Mutations in a nanobody designed against a nuclear transport factor 2 family protein

The target is a nuclear transport factor 2 family protein from an Armatimonadota bacterium, possibly a single domain of it.

Target sequence: MTTQEIAVTLVELCRAGKLDEAYPTLFADNAVHIEGTGEVTTGLSAILANAEAFDAETAVSDVTVQGPFVHGDQFALHYAMTMTTKATGASMPFAEVALYEVSNGKIVSEKFLYGVG

Starting nanobody, numbered sequentially along the chain: EVQLVESGGGLVQPGGSLRLSCAASGRTEGLLEMGWFRQAPGKGRELVASIDAIGDTKYYPDSVEGRFTISRDNAKRMVYLQMNSLRAEDTAVYYCAALYILSISHLRYYWGQGTQVTVSS

Structure prediction before any mutation:
């Protein structure tokens, strides 16, 4: 898959609420997840474990994805959504930019940009 | 980094009361909710109260509903657990916890070190 094809597919899966399908389909097994704090999670299995924990604790709604913004082997997305904690029903807006790097037809890096304290 | 420090545990007789306190420091952005968990010997941790980041929404499981009250002071970054009508089965280590969003698909719990509550005659 080209970088453009990967980026479009990821946007479609995210808009459909199928990020769990995106990881095994589009990501390399050794992909890295980089938080806005600089913390790194290495490997697709660890990334999937984080995603599973996220889905267990929260529900998302009002999902908006802007992009893809593609340049070379990289692309960016903007995510916006409402998050609701399952335990309390409390809701809050959440938004971030994500930067992706592609190598050998797979996403090898995802980096998130958001404010840090 | 987020740090949580609990206080207020101790020994109390059945029917008695205790108030636990939790002081938070460090990162403020991304907080979803704070709460109290407890762990009795040989058991897993269980949630006993939670409160959202704004302080509008609270949750209690049936085992403590009507006896425990969570509250917070956002200016002091404090969370409290008022425990009334205590029973022997409330004996546990009580942990303050904070749930943060790091990014889409990534949450983080931060934990305090725990404070012992013992209910015994």
């Amino acid at each position: 898959m080209t970088t453009q094809e990967i980026a479009v597919t990821l946007v479609e899966l995210c808009r459909a609420g199928k990020l769990d399908e995106a990881y095994p389909t589009l990501f390399a097994d050794n992909a890295v997840h980089i938080e806005g704090t600089g913390e790194v999670t290495t490997g697709l299995s660890a990334i999937l474990a984080n995603a599973e924990a996220f889905d267990a604790e929260t529900a998302v709604s009002d999902v908006t994805v802007q992009g893809p913004f593609v340049h070379g082997d990289q692309f960016a997305l903007h995510y916006a959504m409402t998050m609701t904690t399952k335990a309390t029903g409390a809701s809050m807006p959440f938004a971030e930019v994500a930067l992706y790097e592609v190598s050998n037809g797979k996403i090898v890096s995802e980096k998130f940009l958001y404010g840090v304290g | 980094e987020v740090q949580l420090v609990e206080s207020g545990g101790g020994l109390v007789q059945p029917g008695g009361s205790l108030r636990l306190s939790c002081a938070a420091s460090g990162r403020t952005e991304g907080l979803l909710e704070m709460g109290w968990f407890r762990q009795a010997p040989g058991k897993g941790r269980e949630l006993v109260a939670s409160i959202d980041a704004i302080g509008d929404t609270k949750y209690y499981p049936d085992s403590v509903e009507g006896r425990f009250t969570i509250s917070r002071d956002n200016a002091k970054r404090m969370v409290y657990l008022q425990m009334n009508s205590l029973r022997a089965e409330d004996t546990a280590v009580y942990y303050c916890a904070a749930l943060y969003i790091l990014s889409i698909s990534h949450l983080r719990y931060y934990w305090g070190q725990g404070t012992q509550v013992t209910v015994s005659s």

All structures and binding effects described here are computed, not measured.

1. The first step puts asparagine in place of the binder's His106, a CDR3 residue that packs against and hydrogen-bonds to target Glu35 and Asn50. Predicted affinity falls relative to the baseline, the best design so far. No reliable binding geometry emerges, perhaps because the shorter amide cannot bridge these partners as the ring does.

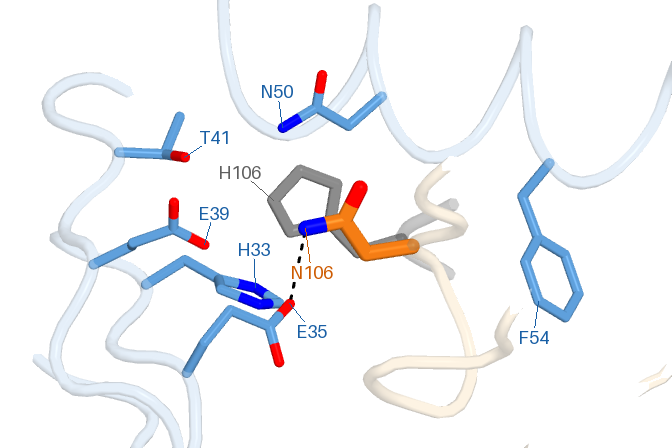
Asparagine in place of His106 near target Glu35 and Asn50, with the old side chain in gray, the new one in orange and target residues in blue. Throughout, dashed lines are the polar contacts of just the one model drawn; only those that persist from model to model count as bonds in the text.

2. In CDR1, asparagine replaces Glu33, which rests against target Thr85 and forms a hydrogen bond with it. The mutation is expected to hurt. The variant's placement is uncertain, though a shorter, uncharged side chain may be a poorer partner for the threonine.

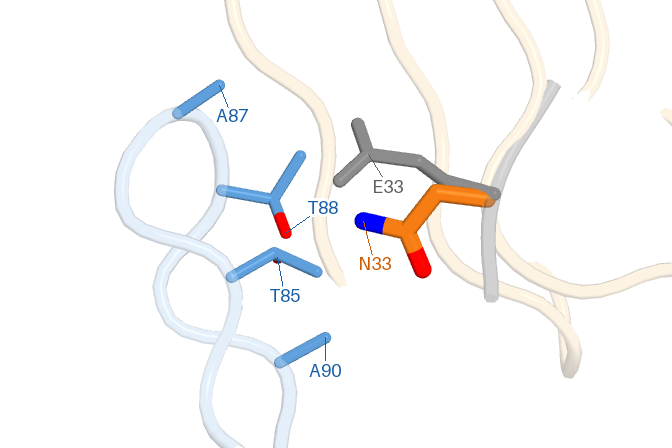
Asparagine in place of Glu33, overlaid on the baseline's pose, near target Thr85, Thr88 and Ala90.

3. Threonine takes the place of Ile101, a CDR3 residue lying against target Met83 and Phe94. This variant is predicted to bind more weakly, and its position cannot be modelled with confidence. A smaller, hydroxyl-bearing side chain probably suits these hydrophobic neighbors less well.

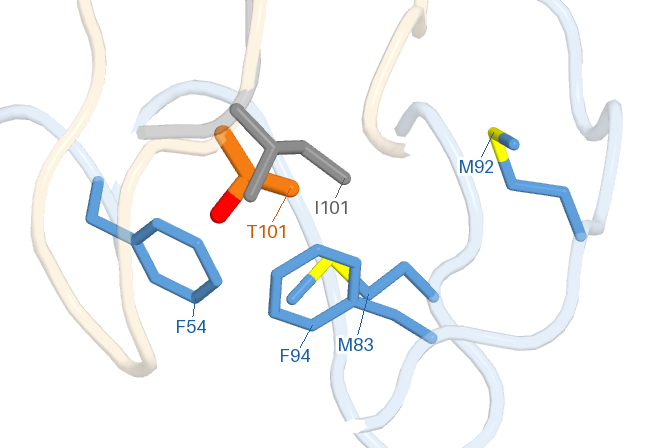
Threonine in place of Ile101, with target Phe54, Met83, Met92 and Phe94.

4. Tryptophan stands in for Tyr59 of CDR2, which leans on target Thr88. Predicted affinity is essentially unchanged, and the baseline is kept. The larger ring meets the same threonine and finds no new partner, suggesting that either aromatic residue serves.

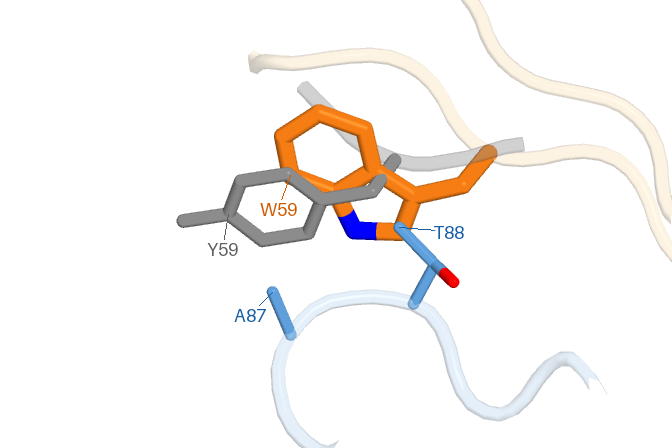
Tryptophan in place of Tyr59, beside target Ala87 and Thr88.

5. Histidine is substituted for Leu102 in CDR3, where the leucine touches target Glu35 and its backbone hydrogen-bonds to target Tyr114. The mutation is predicted to destabilize the complex. No dependable structure results. Histidine could in principle keep a backbone bond, so the side chain's shape may be at fault.

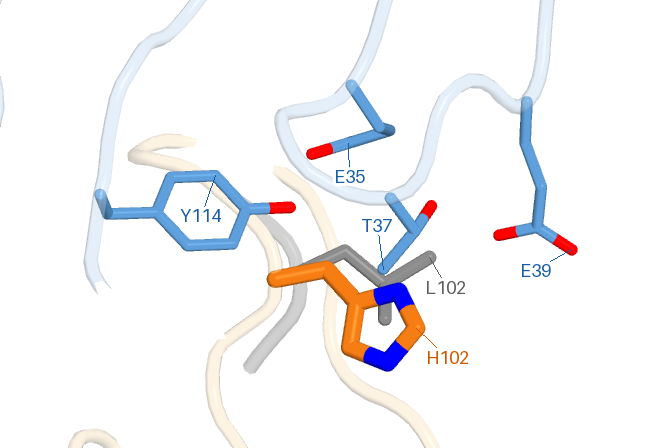
Histidine in place of Leu102, among target Glu35, Thr37, Glu39 and Tyr114.

6. This step puts isoleucine in place of Leu32, a CDR1 residue in contact with target Met92. Predicted affinity rises sharply, and the variant becomes the baseline. Ile32 still meets Met92, while the binder's Ile101 gains contact with target Phe54 and its Glu33 loses hold of target Thr85. Branching closer to the backbone may reseat the loops, but the contacts alone do not explain so large an effect.

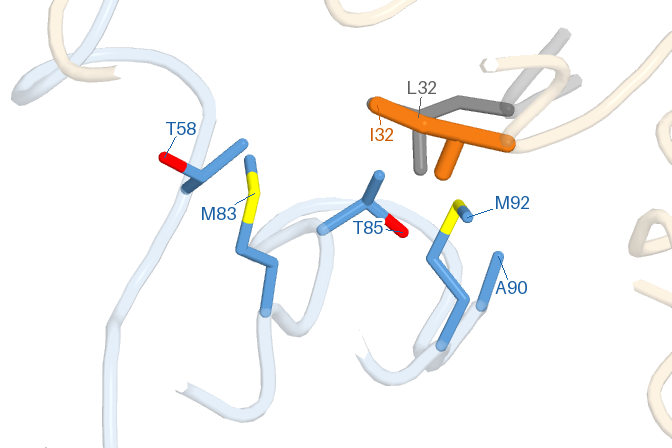
Isoleucine in place of Leu32, with target Met83, Thr85, Ala90 and Met92.

7. Glycine replaces Tyr59, the neighbor of target Thr88, and serine replaces Arg108 of CDR3, which forms a salt bridge with target Glu39. The pair is expected to hurt badly, and the model settles on no clear arrangement. Losing the ring, the charge or both could be responsible.

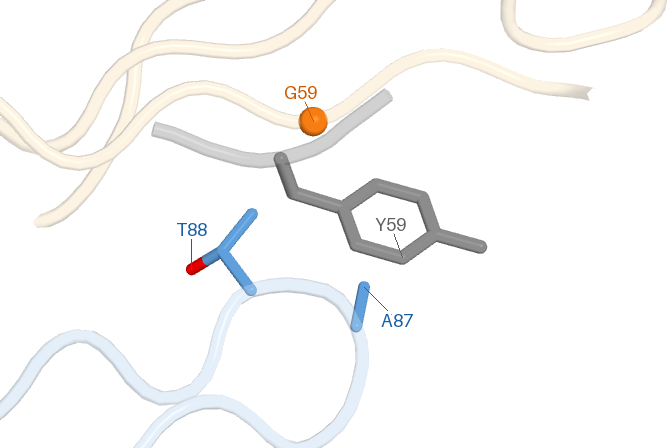
Glycine in place of Tyr59, beside target Ala87 and Thr88.

8. Leucine goes in place of both Glu29 in CDR1, which touches target Gly115, and Ser105 in CDR3, which sits against target Ala51 and shares a backbone hydrogen bond with it. The variant is predicted to bind more weakly. Leu29 stays on Gly115, while Leu105 reaches target Leu19, Tyr23, Ala51 and Phe54 but lacks the backbone bond. The added hydrophobic contact may not repay that loss, although this step cannot separate the mutations.

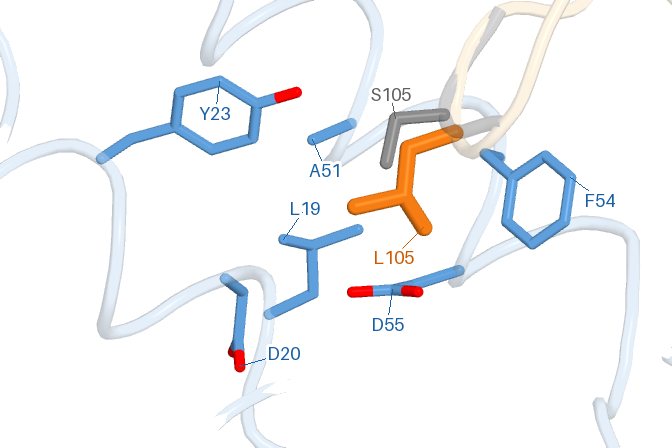
Leucine in place of Ser105, surrounded by target Leu19, Tyr23, Ala51 and Phe54.

9. Asparagine is tried in place of His106 on the Ile32 baseline, where the histidine still hydrogen-bonds to target Glu35 and Asn50. Predicted affinity falls. Asn106 touches both residues but bonds only to Glu35, which points to the missing bond with Asn50 as a likely cost.

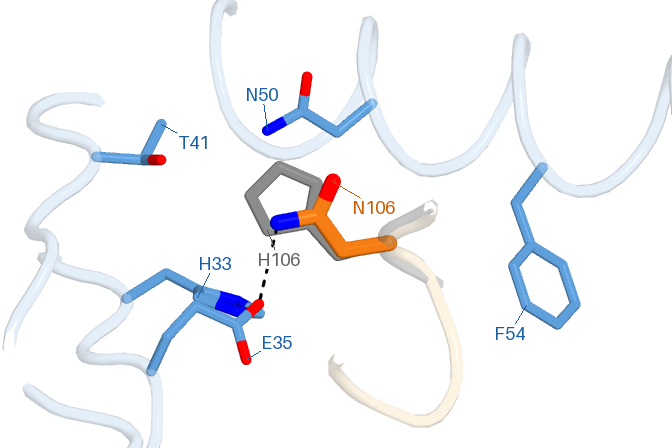
Asparagine in place of His106, with target His33, Glu35, Asn50 and Phe54.

10. Within CDR3, glycine replaces Leu102, next to target Glu35 and Tyr114, and tyrosine replaces Leu107, which lies on target Phe54, Glu57 and Thr58. Together they are predicted to destabilize the complex greatly, leaving its geometry unresolved. Glycine may loosen the loop, or tyrosine may fit the target's helix poorly.

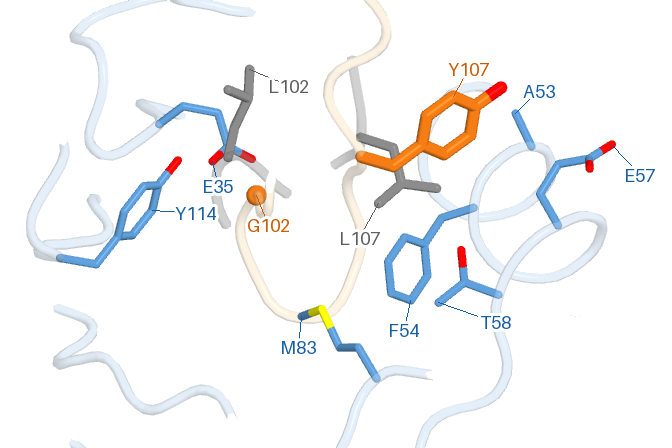
Glycine in place of Leu102 and tyrosine in place of Leu107, with target Glu35, Phe54, Glu57 and Tyr114.

11. Tryptophan is introduced in place of Leu99, a CDR3 residue that only grazes target Thr85. The variant is predicted to bind much more weakly and has no convincing docked position. So light a contact explains little, but the bulky ring may disturb the binder's own loops.

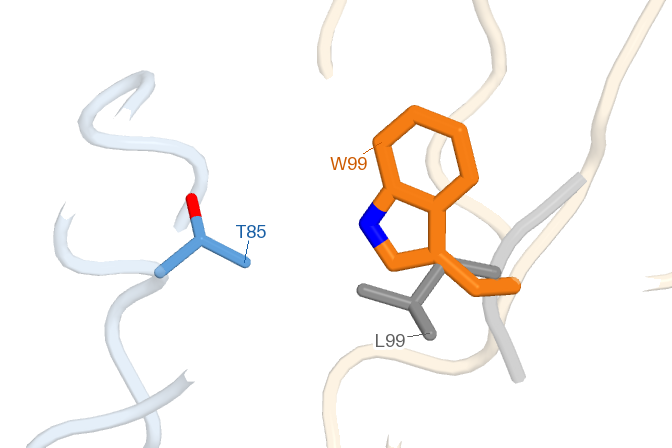
Tryptophan in place of Leu99, superposed on the baseline's pose, near target Thr85.

12. Aspartate takes the place of Gly30 in CDR1, which makes only marginal contact with target Met92. Predicted affinity falls steeply, and the binding mode becomes uncertain. The loop may need glycine's backbone freedom, or a new negative charge may be unwelcome near this acidic target.

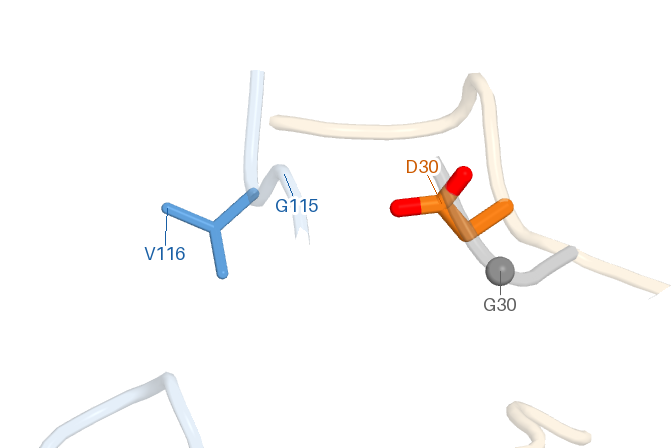
Aspartate in place of Gly30, near target Gly115 and Val116.

13. Valine replaces Leu102, beside target Glu35 and Tyr114, while asparagine replaces Leu107, over target Phe54, Glu57 and Thr58. The combination is expected to hurt severely, and no trustworthy model of the complex is obtained. Both mutations remove hydrophobic surface, a plausible cause, but their shares are unknown.

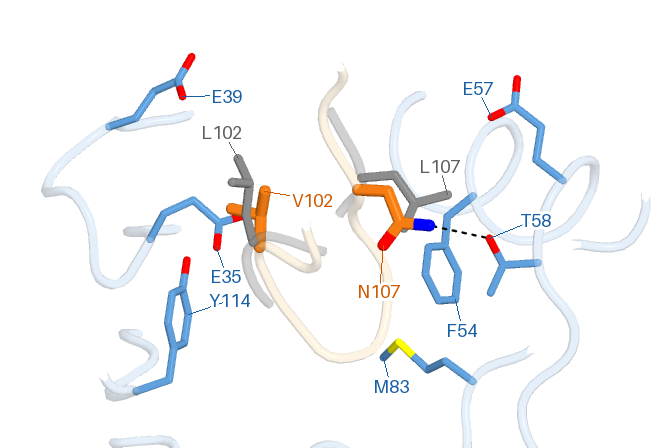
Valine in place of Leu102 and asparagine in place of Leu107, with target Glu35, Phe54, Thr58 and Tyr114.

14. Tyrosine goes in place of Ser105, the backbone partner of target Ala51, and arginine in place of Tyr109, a CDR3 residue hydrogen-bonded to target Glu57. The variant is predicted to bind far more tightly, and both mutations enter the baseline. Tyr105 gives up the backbone bond and lies among target Leu19, Tyr23, Ala51 and Phe54, as leucine did, but also hydrogen-bonds to the backbone of target Asp20. Arg109 forms a salt bridge with Glu57, and the binder's Ile104 loses contact with target Tyr79. The anchored ring, the charge pair or both may account for the gain.

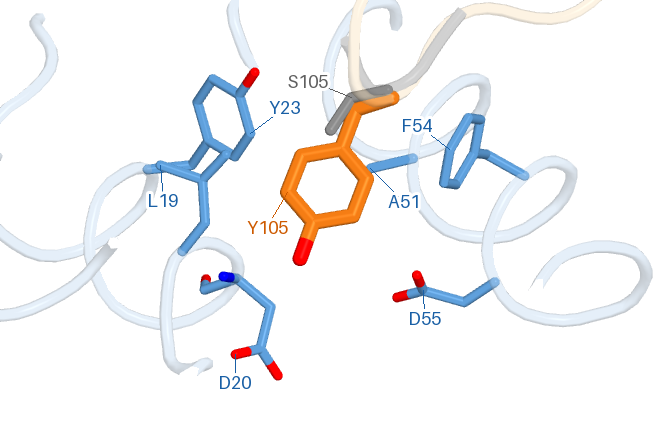
Tyrosine in place of Ser105, with target Leu19, Asp20, Tyr23, Ala51 and Phe54.

15. On this baseline, asparagine again replaces His106, which still bridges target Glu35 and Asn50. The mutation is predicted to destabilize the complex strongly. Asn106 keeps the bond to Glu35 but no longer touches Asn50, supporting the inference that histidine's reach matters.

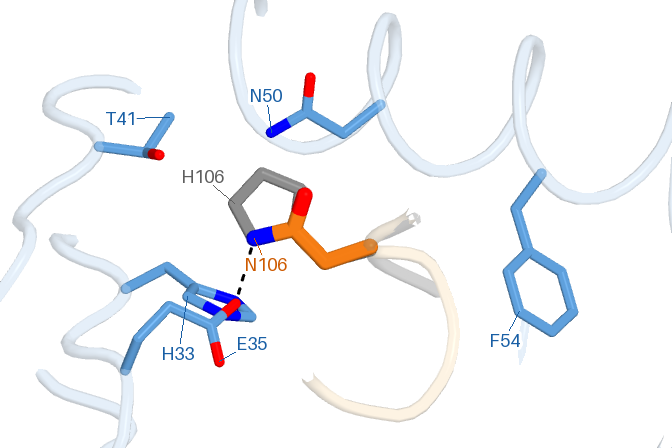
Asparagine in place of His106, near target His33, Glu35, Thr41 and Asn50.

16. Leucine alone replaces Glu29, which now rests on target Val116. The mutation is expected to help and is carried forward. Leu29 lies against target Tyr114, where a nonpolar side chain probably fits better than a carboxylate. This suggests that Leu105 caused the predicted loss in step 8, although the baseline differed.

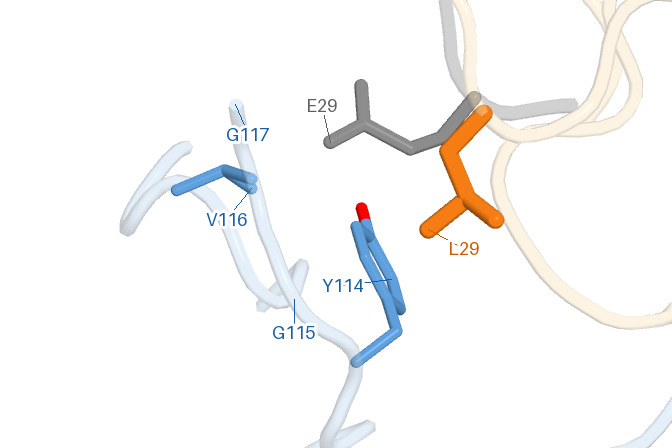
Leucine in place of Glu29, beside target Tyr114, Gly115 and Val116.

17. Threonine replaces Leu29, on target Tyr114, and arginine replaces Ile104, a CDR3 residue that nestles among target Leu19, Met81, Met83 and Phe112 and bonds through its backbone to target Glu96. Predicted affinity falls. Thr29 shifts to target Gly115 and Val116, hydrogen-bonding to the glycine's backbone. Arg104 keeps the backbone bond but loses Phe112. Elsewhere, the binder's Leu102 gains contact with target Glu35, and its Tyr105 parts from target Asp20. A charge in a hydrophobic pocket is a plausible cause, though the mutation at position 29 may contribute.

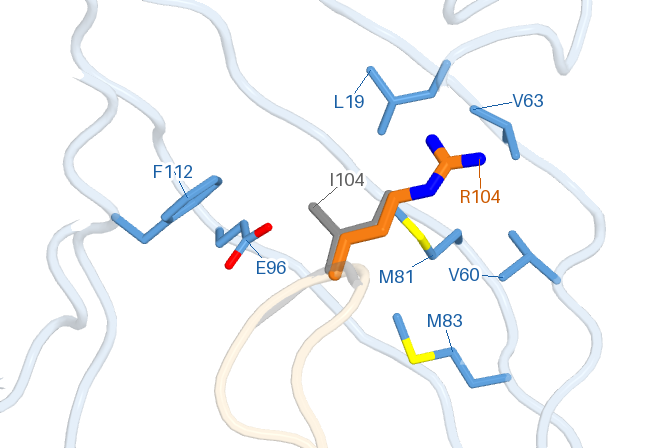
Arginine in place of Ile104, among target Leu19, Met81, Met83, Glu96 and Phe112.

The best design is that of step 16, which differs from the start by Leu29, Ile32, Tyr105 and Arg109. It is predicted to bind far more tightly than the starting nanobody, and its interface is modelled with confidence.

Final sequence: EVQLVESGGGLVQPGGSLRLSCAASGRTLGLIEMGWFRQAPGKGRELVASIDAIGDTKYYPDSVEGRFTISRDNAKRMVYLQMNSLRAEDTAVYYCAALYILSIYHLRRYWGQGTQVTVSS

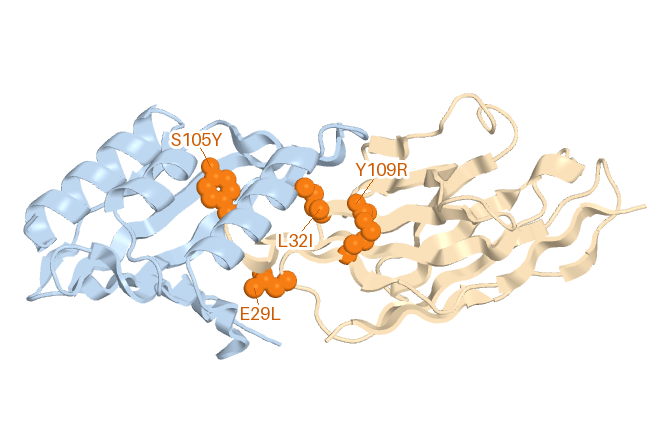
The final complex, with the target in pale blue, the binder in pale orange and the side chains that differ from the start as orange spheres.

The predictions favor a binder whose CDR3 fills the target's hydrophobic patches and pairs with the polar residues around them. Binder Ile101 covers target Phe54, Met83 and Phe94, Ile104 sits among Leu19, Met81, Met83 and Phe112, and Leu107 rests on Phe54. Position 105 fares best with tyrosine, which spans the target's helices and bonds to the Asp20 backbone, though it was tested only alongside Arg109.

On the polar side, the clearest preference is for histidine at binder position 106, linking target Glu35 and Asn50. Binder Arg108 and Arg109 pair with target Glu39 and Glu57, and the unvaried Ser103 bonds to target His33 and Glu35. Outside CDR3, the predictions favor leucine at 29 against target Tyr114, isoleucine at 32 near Met92, glutamate at 33, bonded to Thr85 and Thr88 in the final model, and an aromatic ring at 59 against Thr88.

The predictions argue against asparagine at binder positions 33 and 106, threonine at 101, histidine at 102, tryptophan at 99 and aspartate at 30, the last two despite lying at the interface's edge. Less certainly, since the evidence comes from paired mutations, they also discourage arginine at 104, leucine at 105, smaller residues at 59, 102 and 108, and replacement of Leu107.